# Designing a Minibinder Against a MarR Family Regulator

The starting design is a 79-residue minibinder that lays two helices against a MarR family winged helix-turn-helix transcriptional regulator from Sporosarcina.

Target: MSNNSTKNVLDLMRVHYTALRSLAEQLWGDEKDIPITISEWYILSSIQDGNDTITKICSKYDMSRQAAHKFIKGLEGKGIVSSTLSTERKGKKVISLTELGIDCYTETVVLKNKIDLQISERLGKDNFQRLIDLLDREWI

Starting design: MKKKTPEELREDFIRKREKILRSAEREIQEFIESAKRNPSDPDLMEKARESIPALIYLAPKRIGRAGIRYKNGLKELKQ

The predicted pose of the binder on its target:
Amino acid sequence: MSNNSTKNVLDLMRVHYTALRSLAEQLWGDEKDIPITISEWYILSSIQDGNDTITKICSKYDMSRQAAHKFIKGLEGKGIVSSTLSTERKGKKVISLTELGIDCYTETVVLKNKIDLQISERLGKDNFQRLIDLLDREWI
Amino acid sequence: MKKKTPEELREDFIRKREKILRSAEREIQEFIESAKRNPSDPDLMEKARESIPALIYLAPKRIGRAGIRYKNGLKELKQ
């Protein structure tokens, strides 16, 4: 790389997302009862937020219906979610967290907070808070 | 290769239970120490307030599931 003095947000976001994903998987995989991936964390979060159908999940995370269906089947096999057909909505599949699913979601909240502590320690609290504020704003 | 004995299954459960408790204690302490180093940081205080009760809630749940796996292992030996 002949000149790396100019940085752009697109490249920096990719680098940091890759590192954060690896850290999240390491923290989860070491000591947790049930293996779930970071993609499955997002599915749990989506369901907790009220996105209880394949269509809503696809919209929230911009994923294909096939991918969402695969993730939901995997989570059902782990006992983390359950699906029922809604008679009120003409057989539409409705997805909810089981008791184990709520426990797994709670684990993800703790792990995200642990990651935030690590970043805040590294960057300093004021820089970290500024980073969060800027990330939380609308950019486009 | 070799199936575990009932005593080995029991010892595995006891070790897992101890590990779960020590891990929860360590994580709780990490949140406490971070909050103590940053006493005027409302975000860190909120993260501790959220995470410490969650860790207290989760530890018995993890132990309970480990206990179920132990009991299921005993059933498999009796078949």
């Amino acid at each position: 790389m002949s000149n790396n003095s100019t940085k752009n947000v697109l490249d920096l976001m990719r680098v940091h997302y890759t590192a954060l994903r690896s850290l999240a998987e390491q923290l989860w995989g070491d000591e947790k009862d049930i293996p779930i991936t970071i993609s499955e964390w997002y599915i749990l979060s989506s369901i907790q937020d009220g996105n209880d159908t394949i269509t809503k999940i696809c919209s929230k995370y911009d994923m294909s219906r096939q991918a969402a269906h695969k993730f939901i089947k995997g989570l059902e096999g782990k006992g983390i979610v359950s699906s029922t057909l809604s008679t009120e909505r003409k057989g539409k599949k409705v997805i909810s967290l089981t008791e184990l699913g709520i426990d797994c979601y709670t684990e993800t909240v703790v792990l995200k907070n642990k990651i935030d502590l690590q970043i805040s320690e590294r960057l300093g609290k004021d820089n970290f808070q500024r980073l969060i504020d800027l990330l939380d704003r609308e950019w486009i | 290769m070799k199936k575990k004995t009932p005593e080995e299954l029991r010892e595995d459960f006891i070790r897992k239970r101890e590990k779960i408790l020590r891990s929860a204690e360590r994580e709780i302490q990490e949140f406490i120490e971070s909050a103590k180093r940053n006493p005027s940081d409302p975000d860190l205080m909120e993260k501790a307030r959220e995470s410490i009760p969650a860790l207290i809630y989760l530890a018995p749940k993890r132990i309970g599931r480990a206990g179920i796996r132990y009991k299921n292992g005993l059933k498999e030996l009796k078949q």

Binder helix 1 rests on target K114 and L117. Helix 2 follows the same target helix toward D103, ending in basic side chains near target E99 and D33.

All structures here, and all gains, losses and ties, are computed rather than measured. Each design changes the binder and is compared with the incumbent, the best so far. Residues are the binder's unless marked as the target's.

## Design 1

Problem: R37 and K47 form salt bridges with target E121 and D116, and S51 hydrogen-bonds to target N113. What is the expected effect of R37K, K47R and S51D?

Solution: They are expected to diminish binding greatly. No reliable pose emerges, so contacts cannot explain the loss. The starting design remains the incumbent.

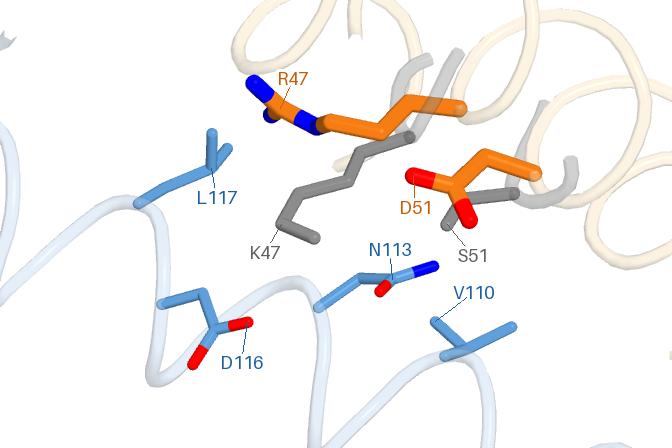
S51D and K47R overlaid on the earlier pose near target N113 and D116, with old side chains gray, new ones orange and target residues blue. Throughout, dashed lines are the polar contacts of just the one model drawn; the text follows the consensus of the predictions, so the two can differ.

## Design 2

Problem: N38 grazes target K125, R65 pairs with target D33 and D103, and R69 also pairs with D33. With N38Q, R65K and R69A, would predicted binding remain the same?

Solution: No, it would fall sharply. The binder cannot be placed with confidence. Losing both arginines beside target D33 is a plausible cause.

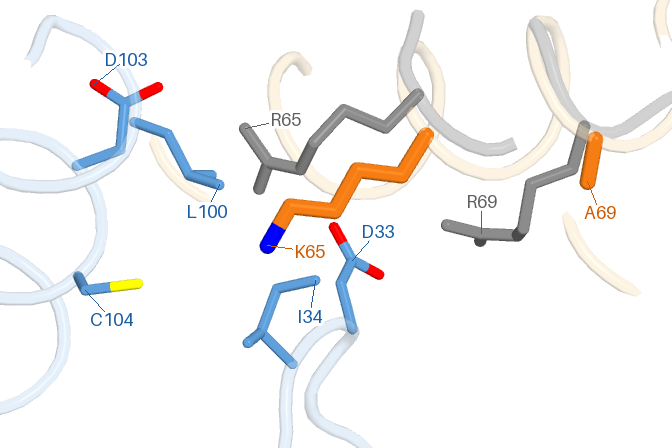
R65K and R69A overlaid on the earlier pose near target D33, L100 and D103.

## Design 3

Problem: R37 pairs with target E121, while Y57 and R62 hydrogen-bond to target D103 and the target E31 backbone. Are R37W, Y57F and R62S predicted to improve on the incumbent?

Solution: No, they are a step backward. W37 and S62 find no lasting partner, and F57, lacking a hydroxyl, only brushes target D103. New polar contacts with target E31 and D33 apparently do not compensate.

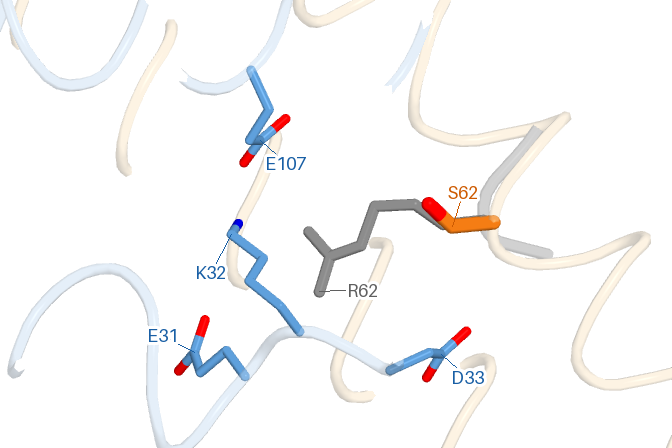
R62S beside target E31, K32, D33 and E107.

## Design 4

Problem: L44 rests on target L117, K47 pairs with target D116, and R65 bridges target D33 and D103. Are L44I, K47M and R65K tolerated without loss of predicted affinity?

Solution: No, affinity is lost. I44 slips out of contact, and M47 lies against target N113 and D116 without a salt bridge. K65 loses both bridges, suggesting that charge alone cannot replace arginine's reach and forked tip.

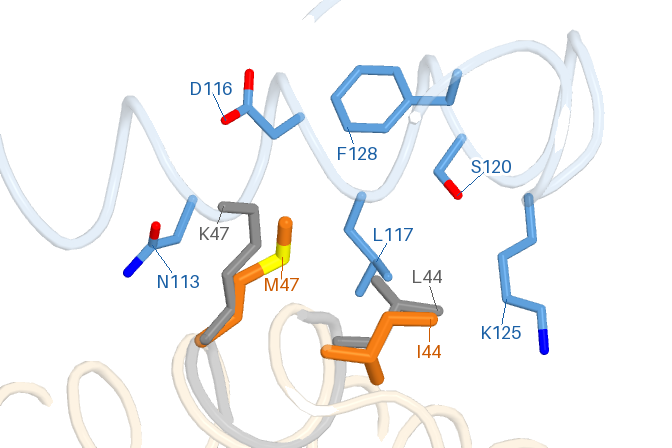
K47M and L44I near target N113, D116 and L117.

## Design 5

Problem: F31 covers target N113, K114 and L117, A54 skims target T106 and V110, and R62 bonds to the target E31 backbone. What should F31H, A54I and R62M do to binding?

Solution: They are expected to weaken it greatly. H31 keeps only target L117, and M62 loses the hydrogen bond. I54 settles against target T106, V109 and V110, but the losses probably outweigh that packing.

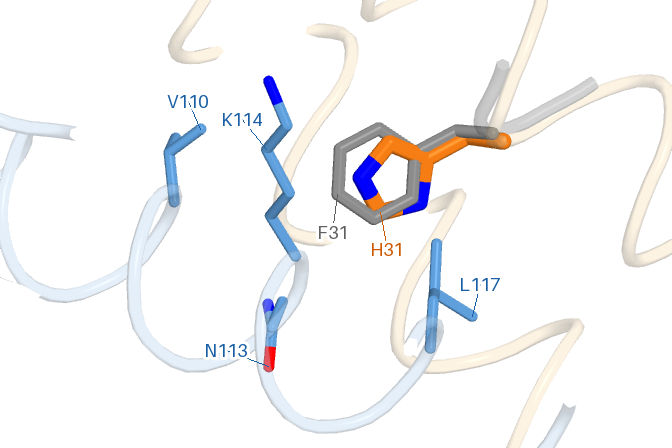
F31H beside target N113, K114 and L117.

## Design 6

Problem: E30 grazes target K114, L58 sits against target D103, T106 and E107, and R62 meets target E31. If E30D, L58E and R62I were the only differences, would modelled binding hold steady?

Solution: No, it would drop steeply. The pose is uncertain, though E58 would put a negative charge between acidic target residues, which may repel it.

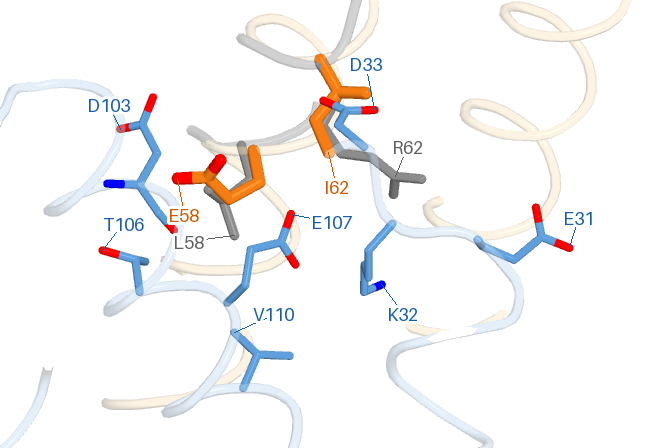
R62I and L58E overlaid on the earlier pose near target E31, D103 and E107.

## Design 7

Problem: E30 lies at the edge of target K114, Y57 bonds to target D103, and K61 pairs with target E99. Is the E30R, Y57F and K61W variant a predicted improvement?

Solution: No, it is a large step backward, with no dependable pose. The acidic patch presumably misses the hydroxyl and positive charge, and R30 may repel target K114.

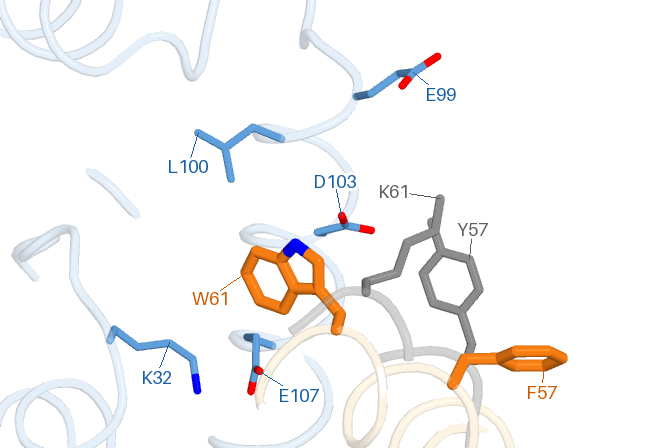
K61W and Y57F near target E99 and D103.

## Design 8

Problem: L44 touches target L117, K47 pairs with target D116, and A54 skims target T106 and V110. Does predicted affinity survive L44H, K47Y and A54L?

Solution: Yes, roughly unchanged, so the incumbent stays. H44 touches target L117 and E121, Y47 hydrogen-bonds to target D116, and L54 reaches target T106, V109 and V110. The salt bridge at 47 seems replaceable in this combination, though gains may mask losses.

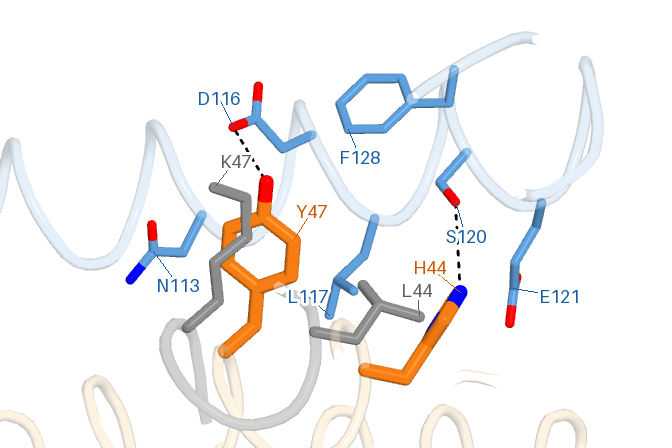
K47Y and L44H near target D116, L117 and E121.

## Design 9

Problem: F31 lies across target N113, K114 and L117, D43 grazes target F128 and Q129, and Y57 bonds to target D103. What effect is expected from F31I, D43H and Y57K?

Solution: Binding is expected to suffer badly. No trustworthy pose remains to explain why, but isoleucine may be a poor substitute for the broad ring at 31.

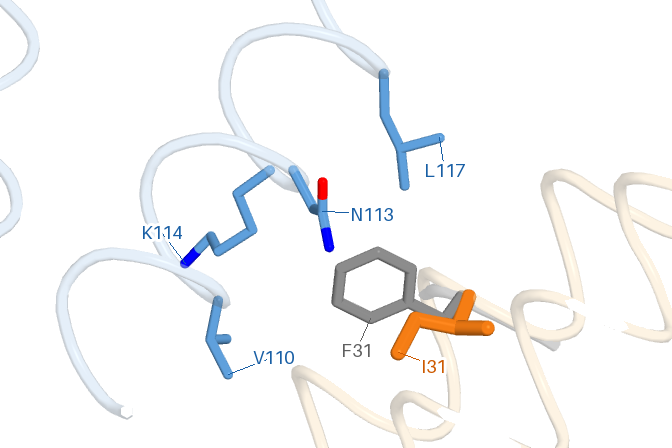
F31I overlaid on the earlier pose near target N113, K114 and L117.

## Design 10

Problem: A54 skims target T106 and V110, R62 meets target E31, and R65 bridges target D33 and D103. Would A54S, R62N and R65N leave predicted binding the same?

Solution: No, it would decrease greatly, and the binder's placement is unresolved. Short, neutral asparagines probably cannot serve this acidic region as arginines do.

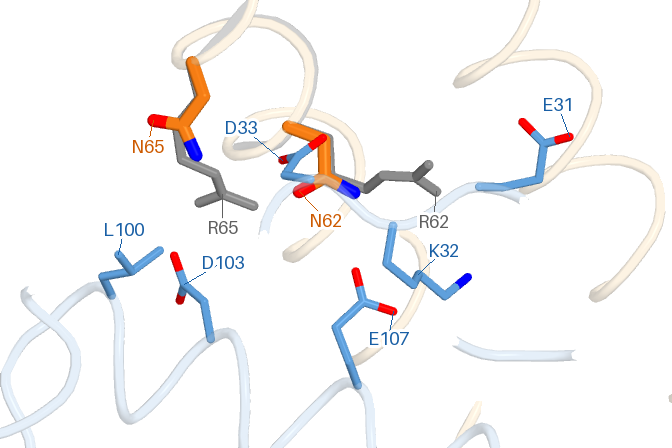
R65N and R62N overlaid on the earlier pose near target E31, D33 and D103.

## Design 11

Problem: E27 pairs with target K114, L44 rests on target L117, and R62 bonds to target E31. Are E27Q, L44V and R62A predicted to beat the incumbent?

Solution: No, they fall far behind. None of the new side chains holds a contact, the pose moves, and R65 parts from target D33. Loosening widely spaced anchors together may let the binder slide.

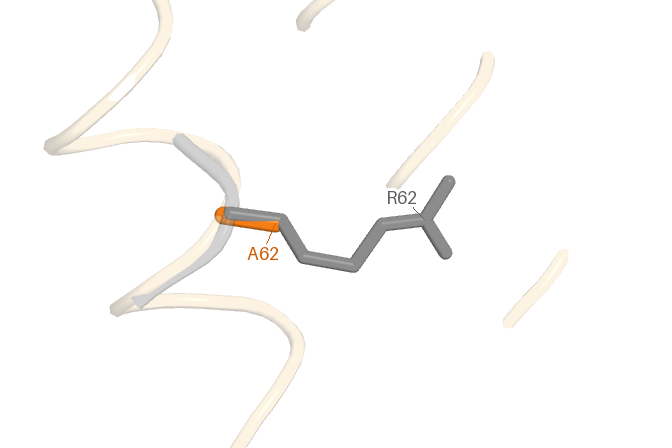
R62A with the old binder overlaid on the new pose, and no target residue near enough to draw.

## Design 12

Problem: F31 and S34 both touch target L117, and L55 touches target V110. Are F31D, S34W and L55F tolerated without loss of modelled affinity?

Solution: No, much is lost, and no convincing pose appears. Aspartate likely suits this largely nonpolar surface poorly, while the new rings may crowd it.

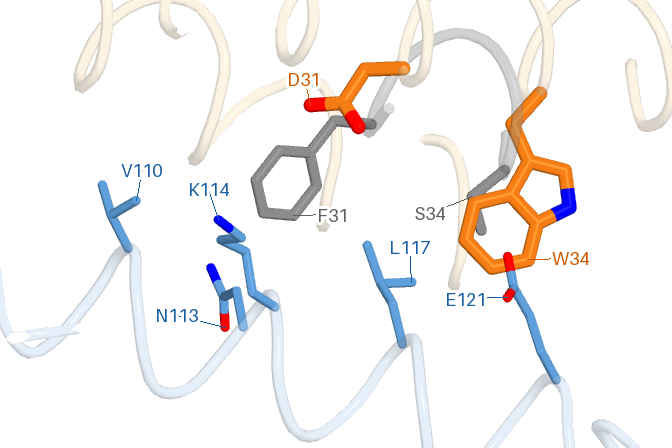
F31D and S34W near target V110, K114 and L117.

## Design 13

Problem: A54 sits just off target T106 and V110, R62 bonds to target E31, and R65 pairs with target D33 and D103. How are A54Y, R62N and R65W expected to affect binding?

Solution: They are expected to diminish it greatly. Y54 meets target T106 and V110, N62 meets target K32, and W65 leans on target I34, K78 and L100. This packing seems a poor trade for the arginines' polar bonds.

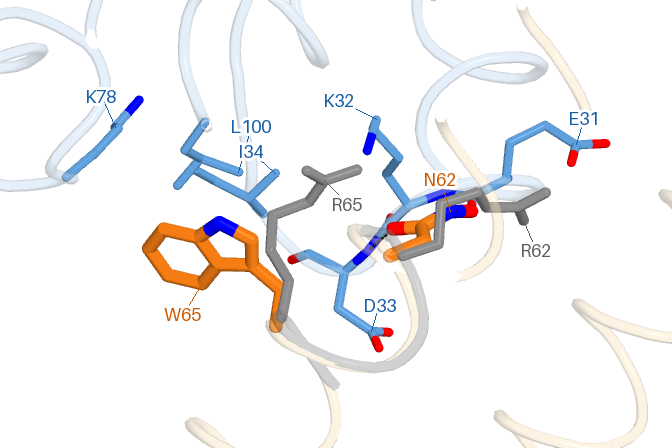
R65W and R62N near target K32, I34, K78 and L100, with the old binder overlaid on the new pose.

## Design 14

Problem: K16 grazes target E31, S34 touches target L117, and K61 pairs with target E99 while lying against target D103. With K16Q, S34A and K61R, would predicted binding remain the same?

Solution: No, it would increase, and all three changes carry forward in a new incumbent. Q16 has no lasting contact, A34 keeps target L117, and R61 bridges both target E99 and D103. The added bridge may help, as may alanine's preference for helices, but neither is tested alone.

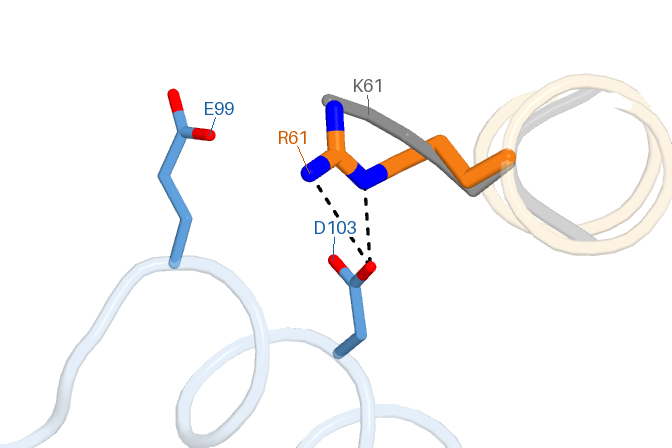
K61R beside target E99 and D103.

## Design 15

Problem: E27 now pairs with target K32 and K114, K47 pairs with target D116, and R62 bonds to the target E31 backbone. Are E27Q, K47H and R62H a predicted improvement?

Solution: No, they are a major step backward. Q27 still touches target K114, while H47 and H62 hydrogen-bond to target D116 and E107. The salt bridges at 27 and 47 vanish, as does that between R65 and target D33, so weaker charge pairing is a likely cause.

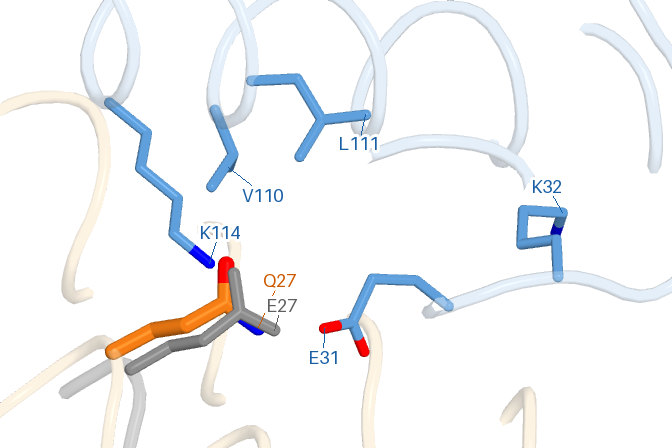
E27Q near target E31, K32 and K114.

## Design 16

Problem: In the loop, P39 has no lasting contact and S40 grazes target K125, while on helix 2 A54 skims target T106 and V110. Are P39A, S40D and A54M tolerated without loss of predicted affinity?

Solution: Yes, and it even improves, so these changes join the incumbent. A39 stays clear of the target, D40 pairs with target K125, and M54 covers target T106, V109 and V110. Both new interactions plausibly help, although I54 and L54 reach the same patch in designs that do not advance.

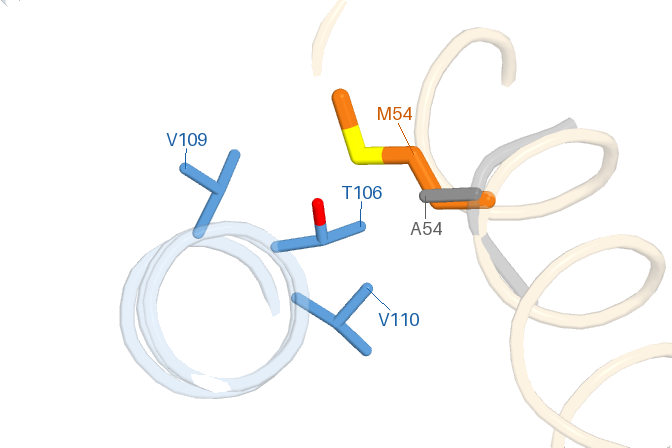
A54M beside target T106, V109 and V110.

## Design 17

Problem: D40 pairs with target K125, L58 sits against target D103, T106 and E107, and R69 pairs with target D33. What is the expected effect of D40E, L58V and R69S?

Solution: They are expected to diminish binding, so the incumbent stands. E40 and S69 lose their partners, V58 falls short of target D103, and Y57 loses its bond there. Length seems to matter at 40, since the charge is unchanged.

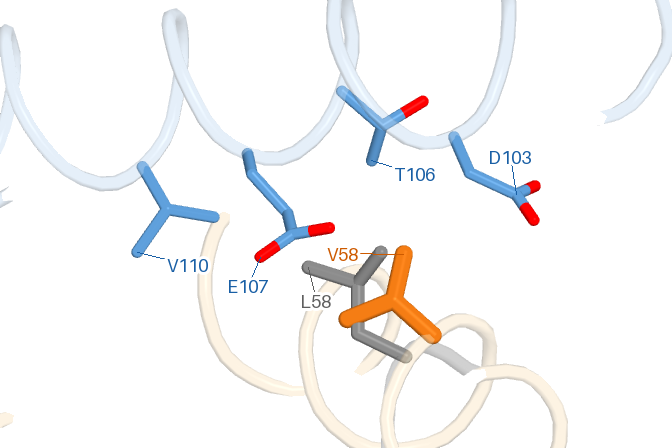
L58V near target D103, T106 and E107.

## The final design

Design 16 is the best overall, carrying K16Q, S34A, P39A, S40D, A54M and K61R. It is predicted to bind far better than the start, with a confidently modelled interface.

Final sequence: MKKKTPEELREDFIRQREKILRSAEREIQEFIEAAKRNADDPDLMEKARESIPMLIYLAPRRIGRAGIRYKNGLKELKQ

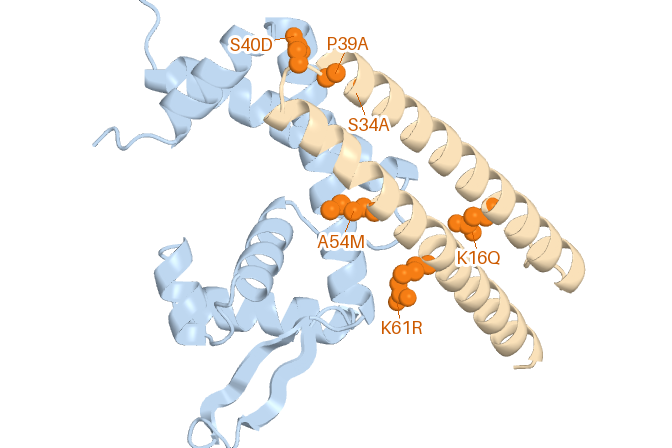
The final complex, with the target pale blue, the binder pale orange and side chains that differ from the start as orange spheres.

## What this target wants

Because the changes come in groups, each position's preference is an inference. The predictions favor a mostly nonpolar center: an aromatic F31 over target V110, K114 and L117, a small A34 and a leucine at 44 against L117, and M54, L55 and L58 along target T106 to V110. Target N113 takes hydrogen bonds from E50 and S51.

Around this center, they favor matched charges. Arginines at 61, 62, 65 and 69 face acidic target D33, E99, D103 and E107, helped by the Y57 hydroxyl. E27 and D40 answer target K114 and K125, while R37 and K47 answer target E121 and D116.

The predictions discourage replacing F31, R62 or R65, putting isoleucine or valine at 44, and shortening or acidifying L58. Even conservative swaps call for care, since keeping a charge does not ensure keeping its salt bridge.